# Redesigning an antibody against a periplasmic binding protein

The target is a periplasmic binding protein domain-containing protein from an Acidobacteriota bacterium.

Target sequence: MICRMKRLRVVVSLITQDNDFQVEQAAAAEDAARKLGVDVEILYADSDSIQQSQQVLSFVKAKPESRPDGIILEPVGGPALPQVARAAVAENIAWVVLNRDIGYVKELRNKFSAPFFL

Starting antibody Fv, numbered sequentially along each chain: VH: EVQLVESGGDLVKPGGSLKLSCAASRFFFIVSKMSWVRQTPDKRLEWVATIKDFKPEIYYPDSVKGRFTISRDNAKNTLYLQMSSLRSEDTAMYYCARINHLSFDYWGQGTSVTVSS VL: DVVMTQTPLSLPVSLGDQASISCRSSQSLLNSEGVNYLHWYLQKPGQSPKVLMYKASYRASGVSDRFSGSGSGTDFTLKISRVEAEDLGVYFCSQSSNNTFTFGAGTKLELK

Structure prediction before any mutation:
């Protein structure tokens, strides 16, 4: 019998890799994932909201075995991709939104992420 | 873990053409930025081409521009390099690589191209 | 074109030594947002290159804290605090500015 506990897989969608703050966010996410035993993949939208939407929607529309367990989004622009968020939740993908000055997901979730979780 | 497997390397004559393939698996190819990088016989590394995930933007160094074409088939999770007007200085091991964090974070094992009379 | 110059080209060491490799670029790699477009790779004998450090000072996943990167602008250094057998191979620096990539000629870290 080959029984493997599936590691949770999380995608972190960030704005750009050309900014030191975003680089530090990515490094912190990778360190946290390692400590938690979570697989993480960092994506960069190159500061383009249409690109970010297409990147994230690609995961939502993927075959079930290819979908992540969660998406953490730092949105390019203000809307935070509400139609994509709805589609993701419909597919049982956890959806978390960050702002660009954020400490870490857990702390913001306690204060601000409740309105976005739907 | 990310897996990249190159194929299509061969012995060709100067002026000839060759198409390389890279089969990608165990990551989301459709949202990834991809490159070809070659290692010449003197062991130097030389970037050859990049294709981004969006629009898509494509970049080449002057040494191959107009002779090489990078492309991707997202349905097949496959990256391609069409090479034409090949020269002896194109002789190298050709690697498929993924770009993340502005760096080549995963490389395949390479496919060998030899351009010789 | 951005030219990358590595020194030394060969670095003989004993296991347990500290090692230091220099990389210089012909143009500044520092952007207005504080990012250095400088990366390090290690190619072990018989293997493909693997990313070691990115953006000058960030270690890639799984890389030992014995490796550290420093520098900014045009001058960069990779240091290994205690060389182990698994560290032997060729180290390349590279730049990624302006959607282009160039590599240094490599530094071969080898046993005396």
């Amino acid at each position: 019998m080959i029984c493997r506990m599936k590691r949770l897989r999380v995608v972190v969608s960030l704005i750009t890799q050309d900014n030191d703050f975003q680089v530090e966010q990515a490094a912190a996410a990778e360190d946290a994932a390692r400590k938690l035993g979570v697989d993480v993949e960092i994506l960069y939208a190159d500061s383009d909201s249409i690109q970010q939407s297409q990147q994230v929607l690609s995961f939502v529309k993927a075959k079930p075995e290819s979908r992540p367990d969660g998406i953490i989004l730092e949105p390019v622009g203000g809307p935070a991709l509400p139609q994509v968020a709805r589609a993701a939740v419909a597919e049982n993908i956890a959806w978390v939104v960050l702002n660009r000055d954020i400490g870490y997901v857990k702390e913001l979730r306690n204060k601000f992420s409740a309105p976005f979780f739907l | 873990e990310v897996q990249l497997v190159e194929s299509g390397g061969d012995l060709v004559k100067p002026g000839g053409s060759l198409k390389l393939s890279c089969a990608a698996s165990r990551f989301f190819f459709i949202v990834s930025k991809m490159s070809w990088v070659r290692q010449t016989p003197d062991k130097r590394l030389e970037w050859v081409a990049t294709i981004k995930d969006f629009k898509p933007e494509i970049y080449y160094p002057d040494s191959v521009k107009g002779r090489f074409t990078i492309s991707r088939d997202n349905a097949k999770n496959t990256l391609y390099l069409q090479m034409s007007s090949l020269r002896s200085e194109d002789t190298a091991m050709y690697y498929c690589a993924r770009i993340n964090h502005l760096s080549f974070d995963y490389w395949g094992q390479g496919t060998s191209v030899t351009v010789s009379s | 074109d951005v030219v990358m110059t590595q020194t030394p080209l060969s670095l003989p060491v004993s296991l347990g030594d500290q090692a230091s490799i220099s990389c210089r670029s012909s143009q500044s790699l520092l952007n207005s947002e504080g990012v250095n477009y400088l990366h390090w790779y290690l190619q072990k004998p018989g293997q493909s290159p693997k990313v070691l450090m990115y953006k000058a000072s960030y270690r890639a996943s799984g890389v030992s804290d014995r490796f550290s990167g420093s520098g900014s602008g045009t001058d960069f250094t990779l240091k290994i605090s205690r060389v182990e057998a698994e560290d032997l191979g060729v180290y390349f620096c590279s730049q990624s500015s302006n959607n282009t990539f160039t590599f240094g000629a490599g530094t071969k870290l080898e046993l005396k």

All structures and binding effects described here are computed by a model, not measured.

## 1. Light-chain V35L

Light-chain Val35, in CDR-L1, rests against the target's loop residues Asp18 and Asn19. What does a longer leucine do here?

Result: Predicted binding is essentially unchanged, so the starting design remains the template for the next candidate. Leucine also reaches target Asp20 and Val23, but hydrogen bonds elsewhere disappear, perhaps offsetting that gain.

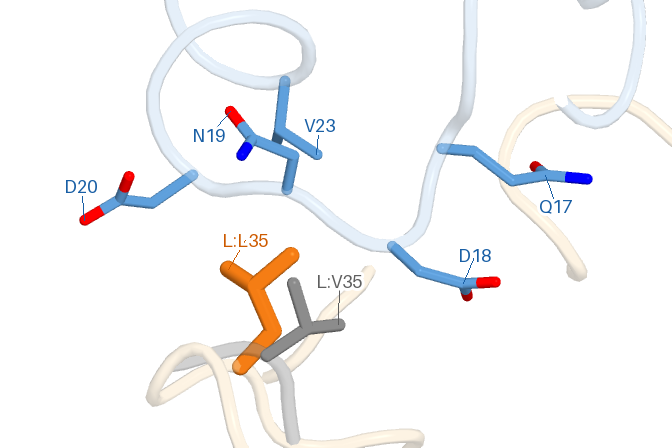
Light-chain V35L beside target Asp18, Asn19, Asp20 and Val23, with the old side chain gray, the new one orange and target residues blue. These views use one predicted model apiece and draw its polar contacts as dashes; some don't hold up in repeat predictions, and the text doesn't count them.

## 2. Heavy-chain F28I

Heavy-chain Phe28, in CDR-H1, touches target Arg9, Phe59 and Ser66. How does the smaller isoleucine compare?

Result: Predicted affinity stays about level, and Phe28 is kept. Isoleucine retains only the contact with Phe59, suggesting that the ring gains little from Arg9 and Ser66.

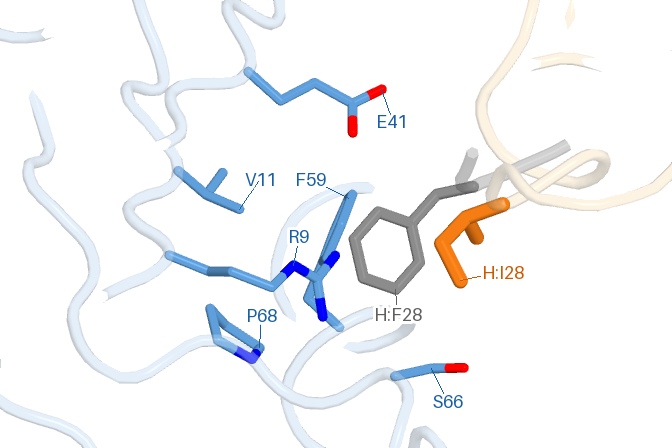
Heavy-chain F28I with target Arg9, Phe59 and Ser66.

## 3. Heavy-chain I30D

Heavy-chain Ile30, also in CDR-H1, grazes Ser58 on a target helix. What happens with a charged aspartate?

Result: Predicted binding is about the same, and the template stands. Aspartate hydrogen-bonds to Ser58, but the bond may only repay the cost of taking water away from its charge.

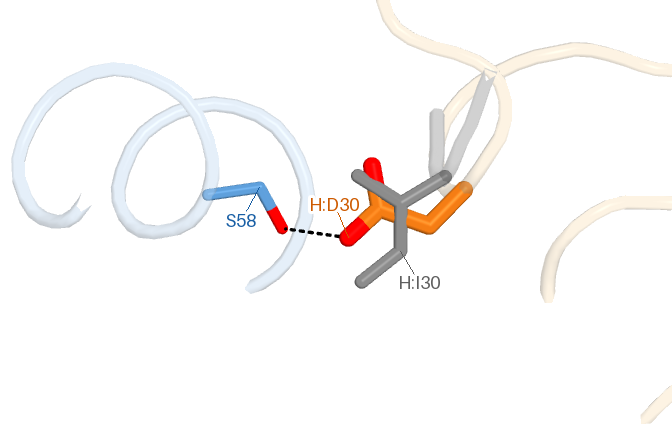
Heavy-chain I30D beside target Ser58.

## 4. Heavy-chain F28W and N100Q

Heavy-chain Phe28 lies against target Arg9, Phe59 and Ser66, while Asn100, in CDR-H3, only brushes target Gln17, Ile42 and Tyr44. What comes of enlarging both?

Result: This candidate is predicted to bind much more tightly and becomes the template. Trp28 adds contacts with target Val11, Glu41 and Pro68 and hydrogen-bonds to the Ser66 backbone. Gln100 is long enough to bond with the backbone of Ile42, in a target strand. Either change, or both, could explain the gain.

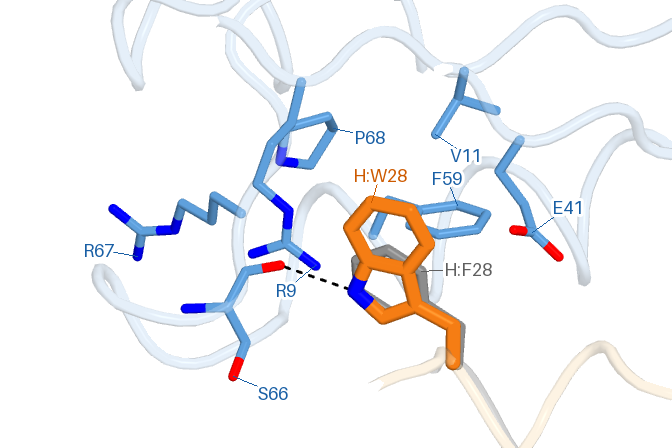
Heavy-chain F28W among target Arg9, Val11, Glu41, Phe59, Ser66 and Pro68.

## 5. Light-chain N31R

Light-chain Asn31, in CDR-L1, hydrogen-bonds to the backbone of target Asp18. How does a positive arginine fare beside this acidic residue?

Result: Predicted affinity falls, so Asn31 stays. Arginine hardly meets Asp18, and the salt bridge from heavy-chain Lys33 to target Asp46 is lost, along with bonds to Gln17. Arginine is probably too long to make the close backbone bond.

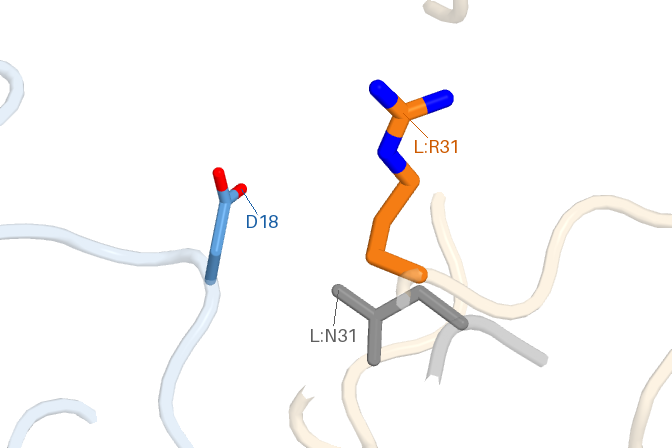
Light-chain N31R beside target Asp18.

## 6. Heavy-chain D53S

Heavy-chain Asp53, in CDR-H2, hydrogen-bonds to Gln55 on a target helix. What follows when serine takes its place?

Result: The candidate is expected to be a much weaker binder and is set aside. Serine makes no lasting contact with the target. It likely falls short of the Gln55 amide, for which aspartate is a good hydrogen-bond acceptor.

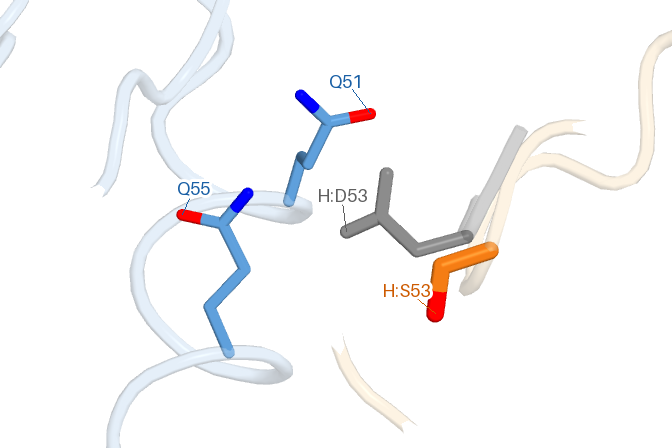
Heavy-chain D53S near target Gln51 and Gln55.

## 7. Light-chain Y54F

Light-chain Tyr54, a framework residue, hydrogen-bonds to Glu30 on a target helix. Phenylalanine has the same ring without the hydroxyl. Does that matter?

Result: Predicted binding is sharply reduced, and Tyr54 is retained. Phenylalanine has no stable contact with the target, which points to the hydroxyl's bond with the Glu30 carboxylate as an important anchor.

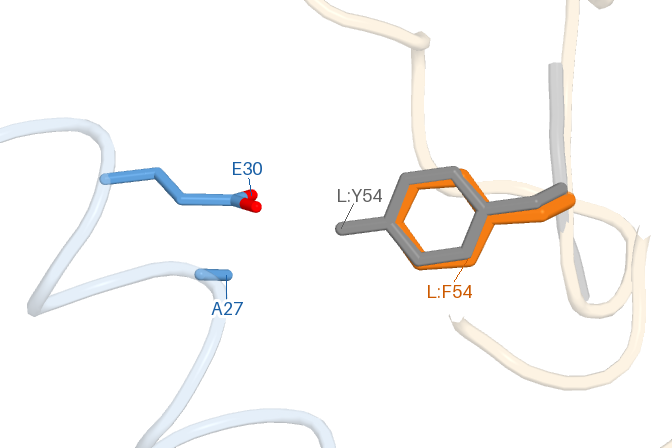
Light-chain Y54F near target Ala27 and Glu30.

## 8. Heavy-chain F54M and light-chain Y58W

Heavy-chain Phe54, in CDR-H2, leans on target Ile50, Gln51 and Gln54. Light-chain Tyr58, in CDR-L2, covers target Val23 and Ala27. How do a flexible methionine and a broad tryptophan perform together?

Result: The pair underperforms in silico, and neither is kept. Met54 trades Ile50 for Gln55, and Trp58 adds Glu24. Light-chain Tyr54 loses its bond to Glu30, a plausible cause given candidate 7, though neither change can be singled out.

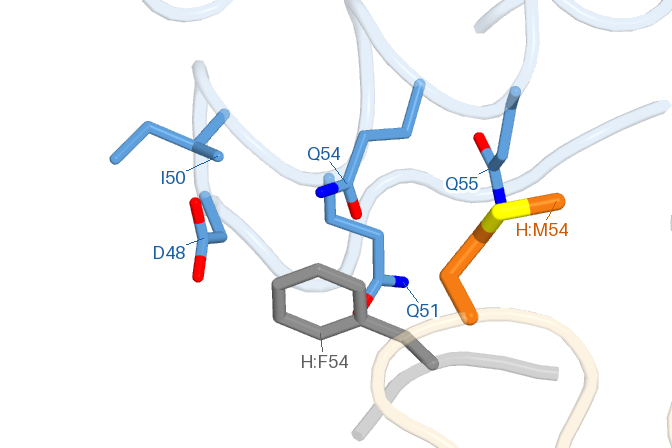
Heavy-chain F54M with target Ile50, Gln51, Gln54 and Gln55.

## 9. Heavy-chain W28H

Heavy-chain Trp28 spreads across target Arg9, Val11, Glu41, Phe59, Ser66 and Pro68, and bonds to the Ser66 backbone. What does a smaller, polar ring do?

Result: Predicted affinity rises, and His28 enters the template. Histidine keeps Phe59 and hydrogen-bonds to both the side chain and backbone of Ser58. The salt bridge from heavy-chain Arg98 to target Glu41 is lost. Well-placed polar bonds seem to matter more here than broad coverage.

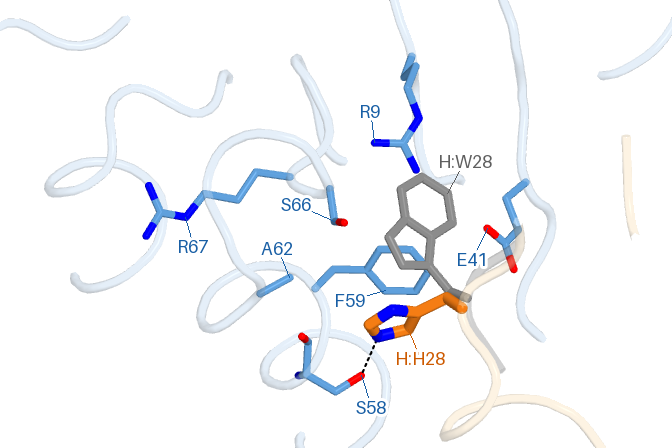
Heavy-chain W28H with target Arg9, Glu41, Ser58, Phe59 and Ser66.

## 10. Heavy-chain F54I

Heavy-chain Phe54 now sits against target Gln54 and Gln55. What if isoleucine replaces the ring?

Result: There is no clear shift in predicted binding, so Phe54 remains. Isoleucine touches the same glutamines, suggesting that nonpolar bulk serves here without being aromatic.

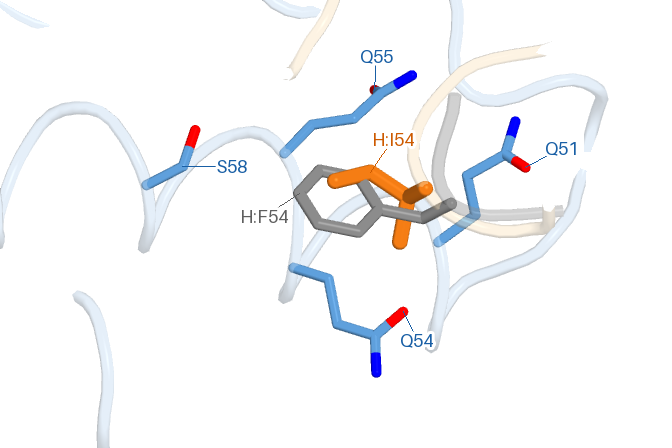
Heavy-chain F54I against target Gln54 and Gln55.

## 11. Heavy-chain Q100W

Heavy-chain Gln100 hydrogen-bonds to the backbone of target Ile42. How does tryptophan suit this spot?

Result: It is predicted to bind far more weakly, and the template keeps Gln100. Tryptophan rests against target Glu30 and gives up the Ile42 bond. Its bulky ring apparently cannot present a polar group to the strand.

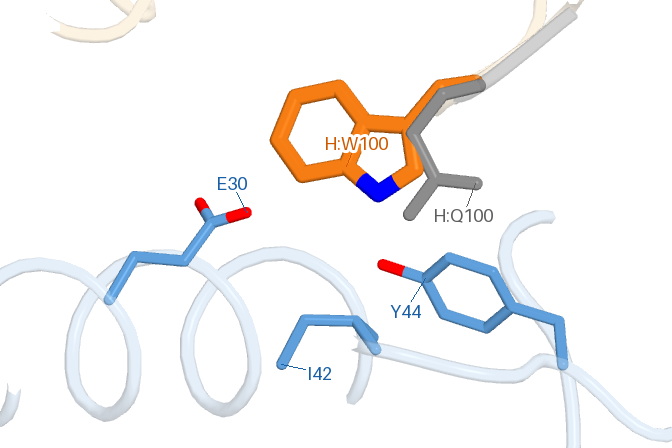
Heavy-chain Q100W near target Glu30, Ile42 and Tyr44.

## 12. Light-chain E33D

Light-chain Glu33, in CDR-L1, lies against target Asn19 and hydrogen-bonds to it, while its backbone bonds with that of Asp20. What is the effect of a shorter side chain with the same charge?

Result: Predicted affinity falls steeply, and Glu33 stays. The model cannot place this candidate reliably, so there are no contacts to interpret. Aspartate may fail to reach Asn19, but that is conjecture.

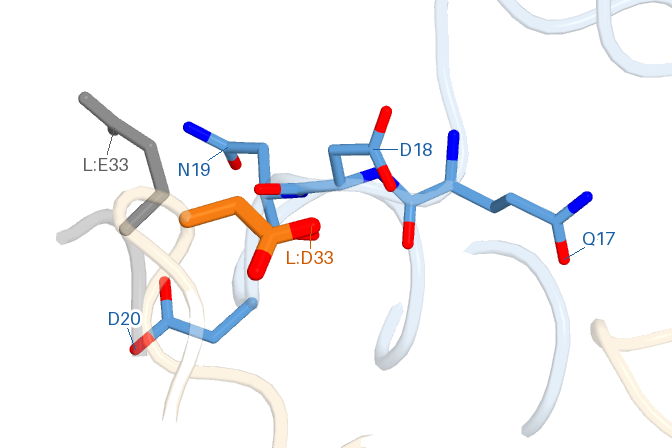
Light-chain E33D, laid onto the earlier design's pose, near target Asn19 and Asp20.

## 13. Heavy-chain L102I and light-chain Y58H

Heavy-chain Leu102, in CDR-H3, touches target Gln17 and bonds to it through its own backbone. Light-chain Tyr58 now contacts target Val23, Glu24 and Ala27, with a hydrogen bond to Glu24. How do isoleucine and histidine compare?

Result: This candidate underperforms badly in silico and is dropped. Ile102 preserves the Gln17 contacts, whereas His58 touches only Val23. Reduced coverage of that helix is a likely cause, although the changes are not tested separately.

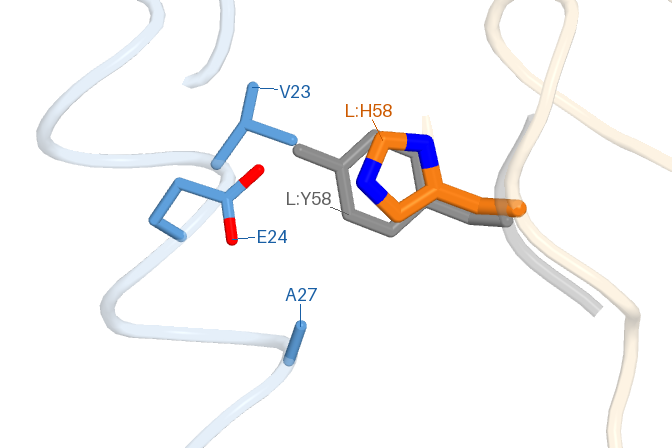
Light-chain Y58H beside target Val23, Glu24 and Ala27.

## 14. Light-chain E33H and V35Q

Light-chain Glu33 bonds to target Asn19 and the Asp20 backbone, and Val35 lies along target Asp18, Asn19 and Asp20. What do histidine and glutamine bring to this polar patch?

Result: Predicted binding is greatly reduced, leaving the template as it is. No dependable binding arrangement emerges, so contacts cannot explain the loss or divide it between the changes.

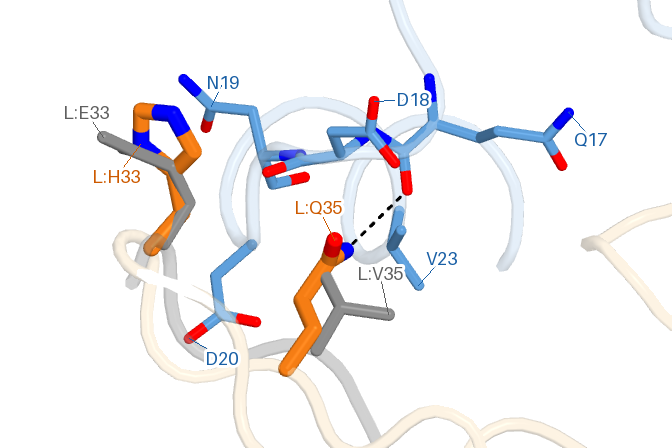
Light-chain E33H and V35Q near target Asp18, Asn19 and Asp20.

## 15. Heavy-chain V31W and light-chain E33H

Heavy-chain Val31, in CDR-H1, nestles among target Leu43, Gln55 and Phe59, and light-chain Glu33 holds Asn19 and Asp20. What happens with a ring at each position?

Result: The model expects a far weaker binder, and neither change carries forward. His33 reproduces the glutamate's contacts. Trp31 leaves Leu43 and bonds to Ser58, while heavy-chain His28 loses its own Ser58 bonds. Crowding by tryptophan is plausible, but removing the charge of Glu33 may also contribute.

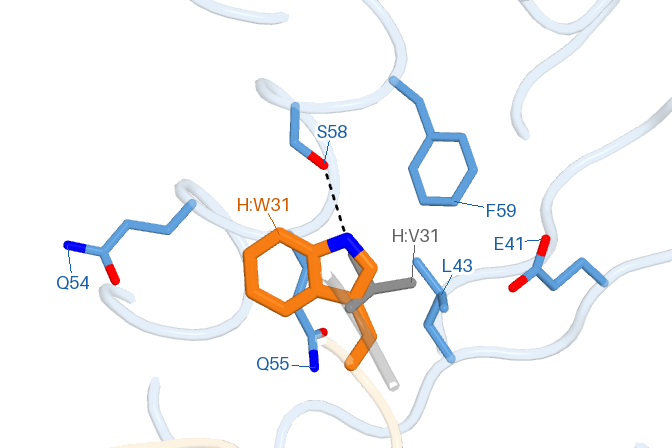
Heavy-chain V31W with target Leu43, Gln55, Ser58 and Phe59.

## 16. Heavy-chain Q100Y

Heavy-chain Gln100 still bonds to the backbone of target Ile42. How does tyrosine fare in its place?

Result: The candidate outperforms the template in silico and replaces it. Tyrosine keeps the Ile42 backbone bond, lies against that residue and adds a hydrogen bond to target Glu30. Unlike tryptophan, it seems to supply a ring while still satisfying the polar groups around it.

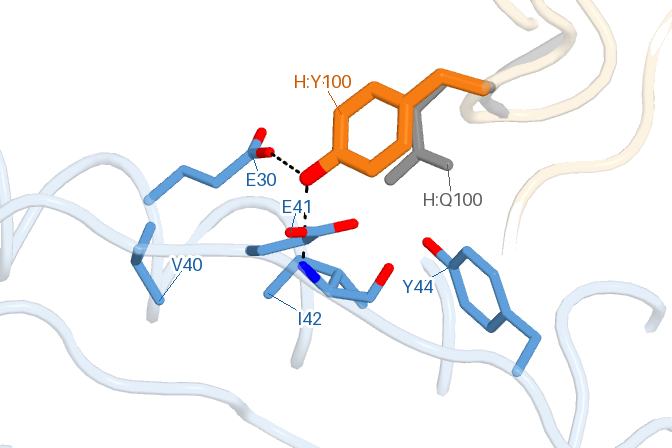
Heavy-chain Q100Y with target Glu30 and Ile42.

## 17. Light-chain N31S

Light-chain Asn31 hydrogen-bonds to the backbone of target Asp18. What does the smaller serine do?

Result: Predicted binding is effectively unchanged, and Asn31 is kept. Serine makes the same bond. Together with the arginine result, this suggests that a short polar side chain is what fits.

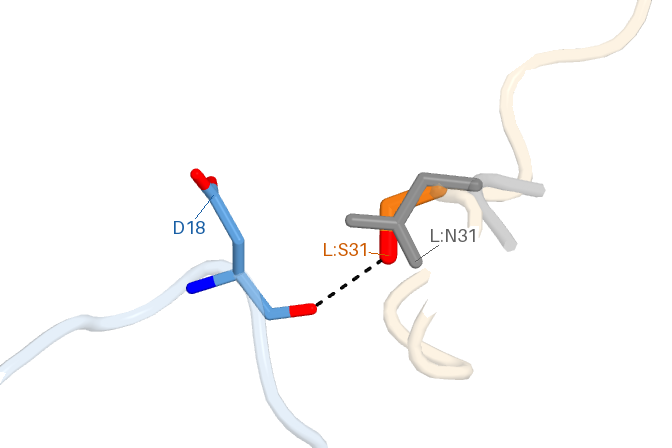
Light-chain N31S beside target Asp18.

## What the predictions favor

The best design is candidate 16: VH: EVQLVESGGDLVKPGGSLKLSCAASRFHFIVSKMSWVRQTPDKRLEWVATIKDFKPEIYYPDSVKGRFTISRDNAKNTLYLQMSSLRSEDTAMYYCARIYHLSFDYWGQGTSVTVSS VL: DVVMTQTPLSLPVSLGDQASISCRSSQSLLNSEGVNYLHWYLQKPGQSPKVLMYKASYRASGVSDRFSGSGSGTDFTLKISRVEAEDLGVYFCSQSSNNTFTFGAGTKLELK

It differs from the start by heavy-chain F28H and N100Y, has a confidently modelled interface and is predicted to bind much more tightly.

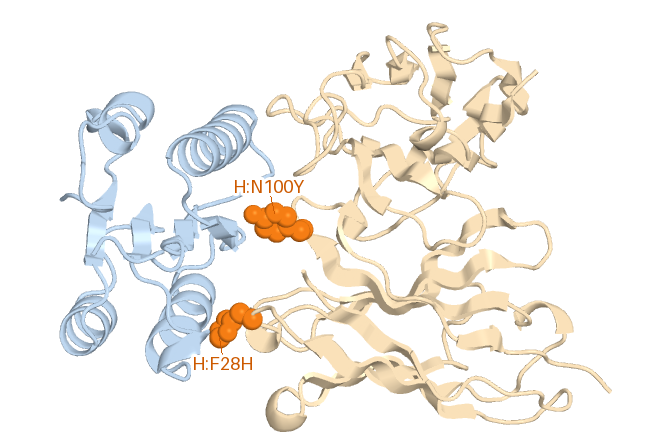
The final complex, with the target pale blue, the binder pale orange and side chains that differ from the start as orange spheres.

The predictions favor well-placed hydrogen bonds over added bulk. Target Glu30 is a hub, bonded by light-chain Tyr54 and heavy-chain Tyr100 and His101, with the heavy-chain pair also engaging the strand that carries Ile42 and Tyr44. Keep the hydroxyl at light-chain 54, and choose tyrosine and avoid tryptophan at heavy-chain 100.

Along the target helix from Gln54 to Phe59, the preferred heavy-chain residues are histidine at 28 for Ser58, aspartate rather than serine at 53 for Gln55, and a nonpolar phenylalanine or isoleucine at 54. Heavy-chain Lys33 and Lys55 form salt bridges with target Asp46 and Asp48, though neither is varied.

Around target Asp18 to Asp20, the light chain does best with glutamate at 33, where even aspartate is disfavored, and asparagine or serine rather than arginine at 31. Valine and leucine both suit light-chain 35. On evidence from paired changes only, it is also safer to keep light-chain Tyr58 over target Val23 and Ala27, and a small side chain at heavy-chain 31.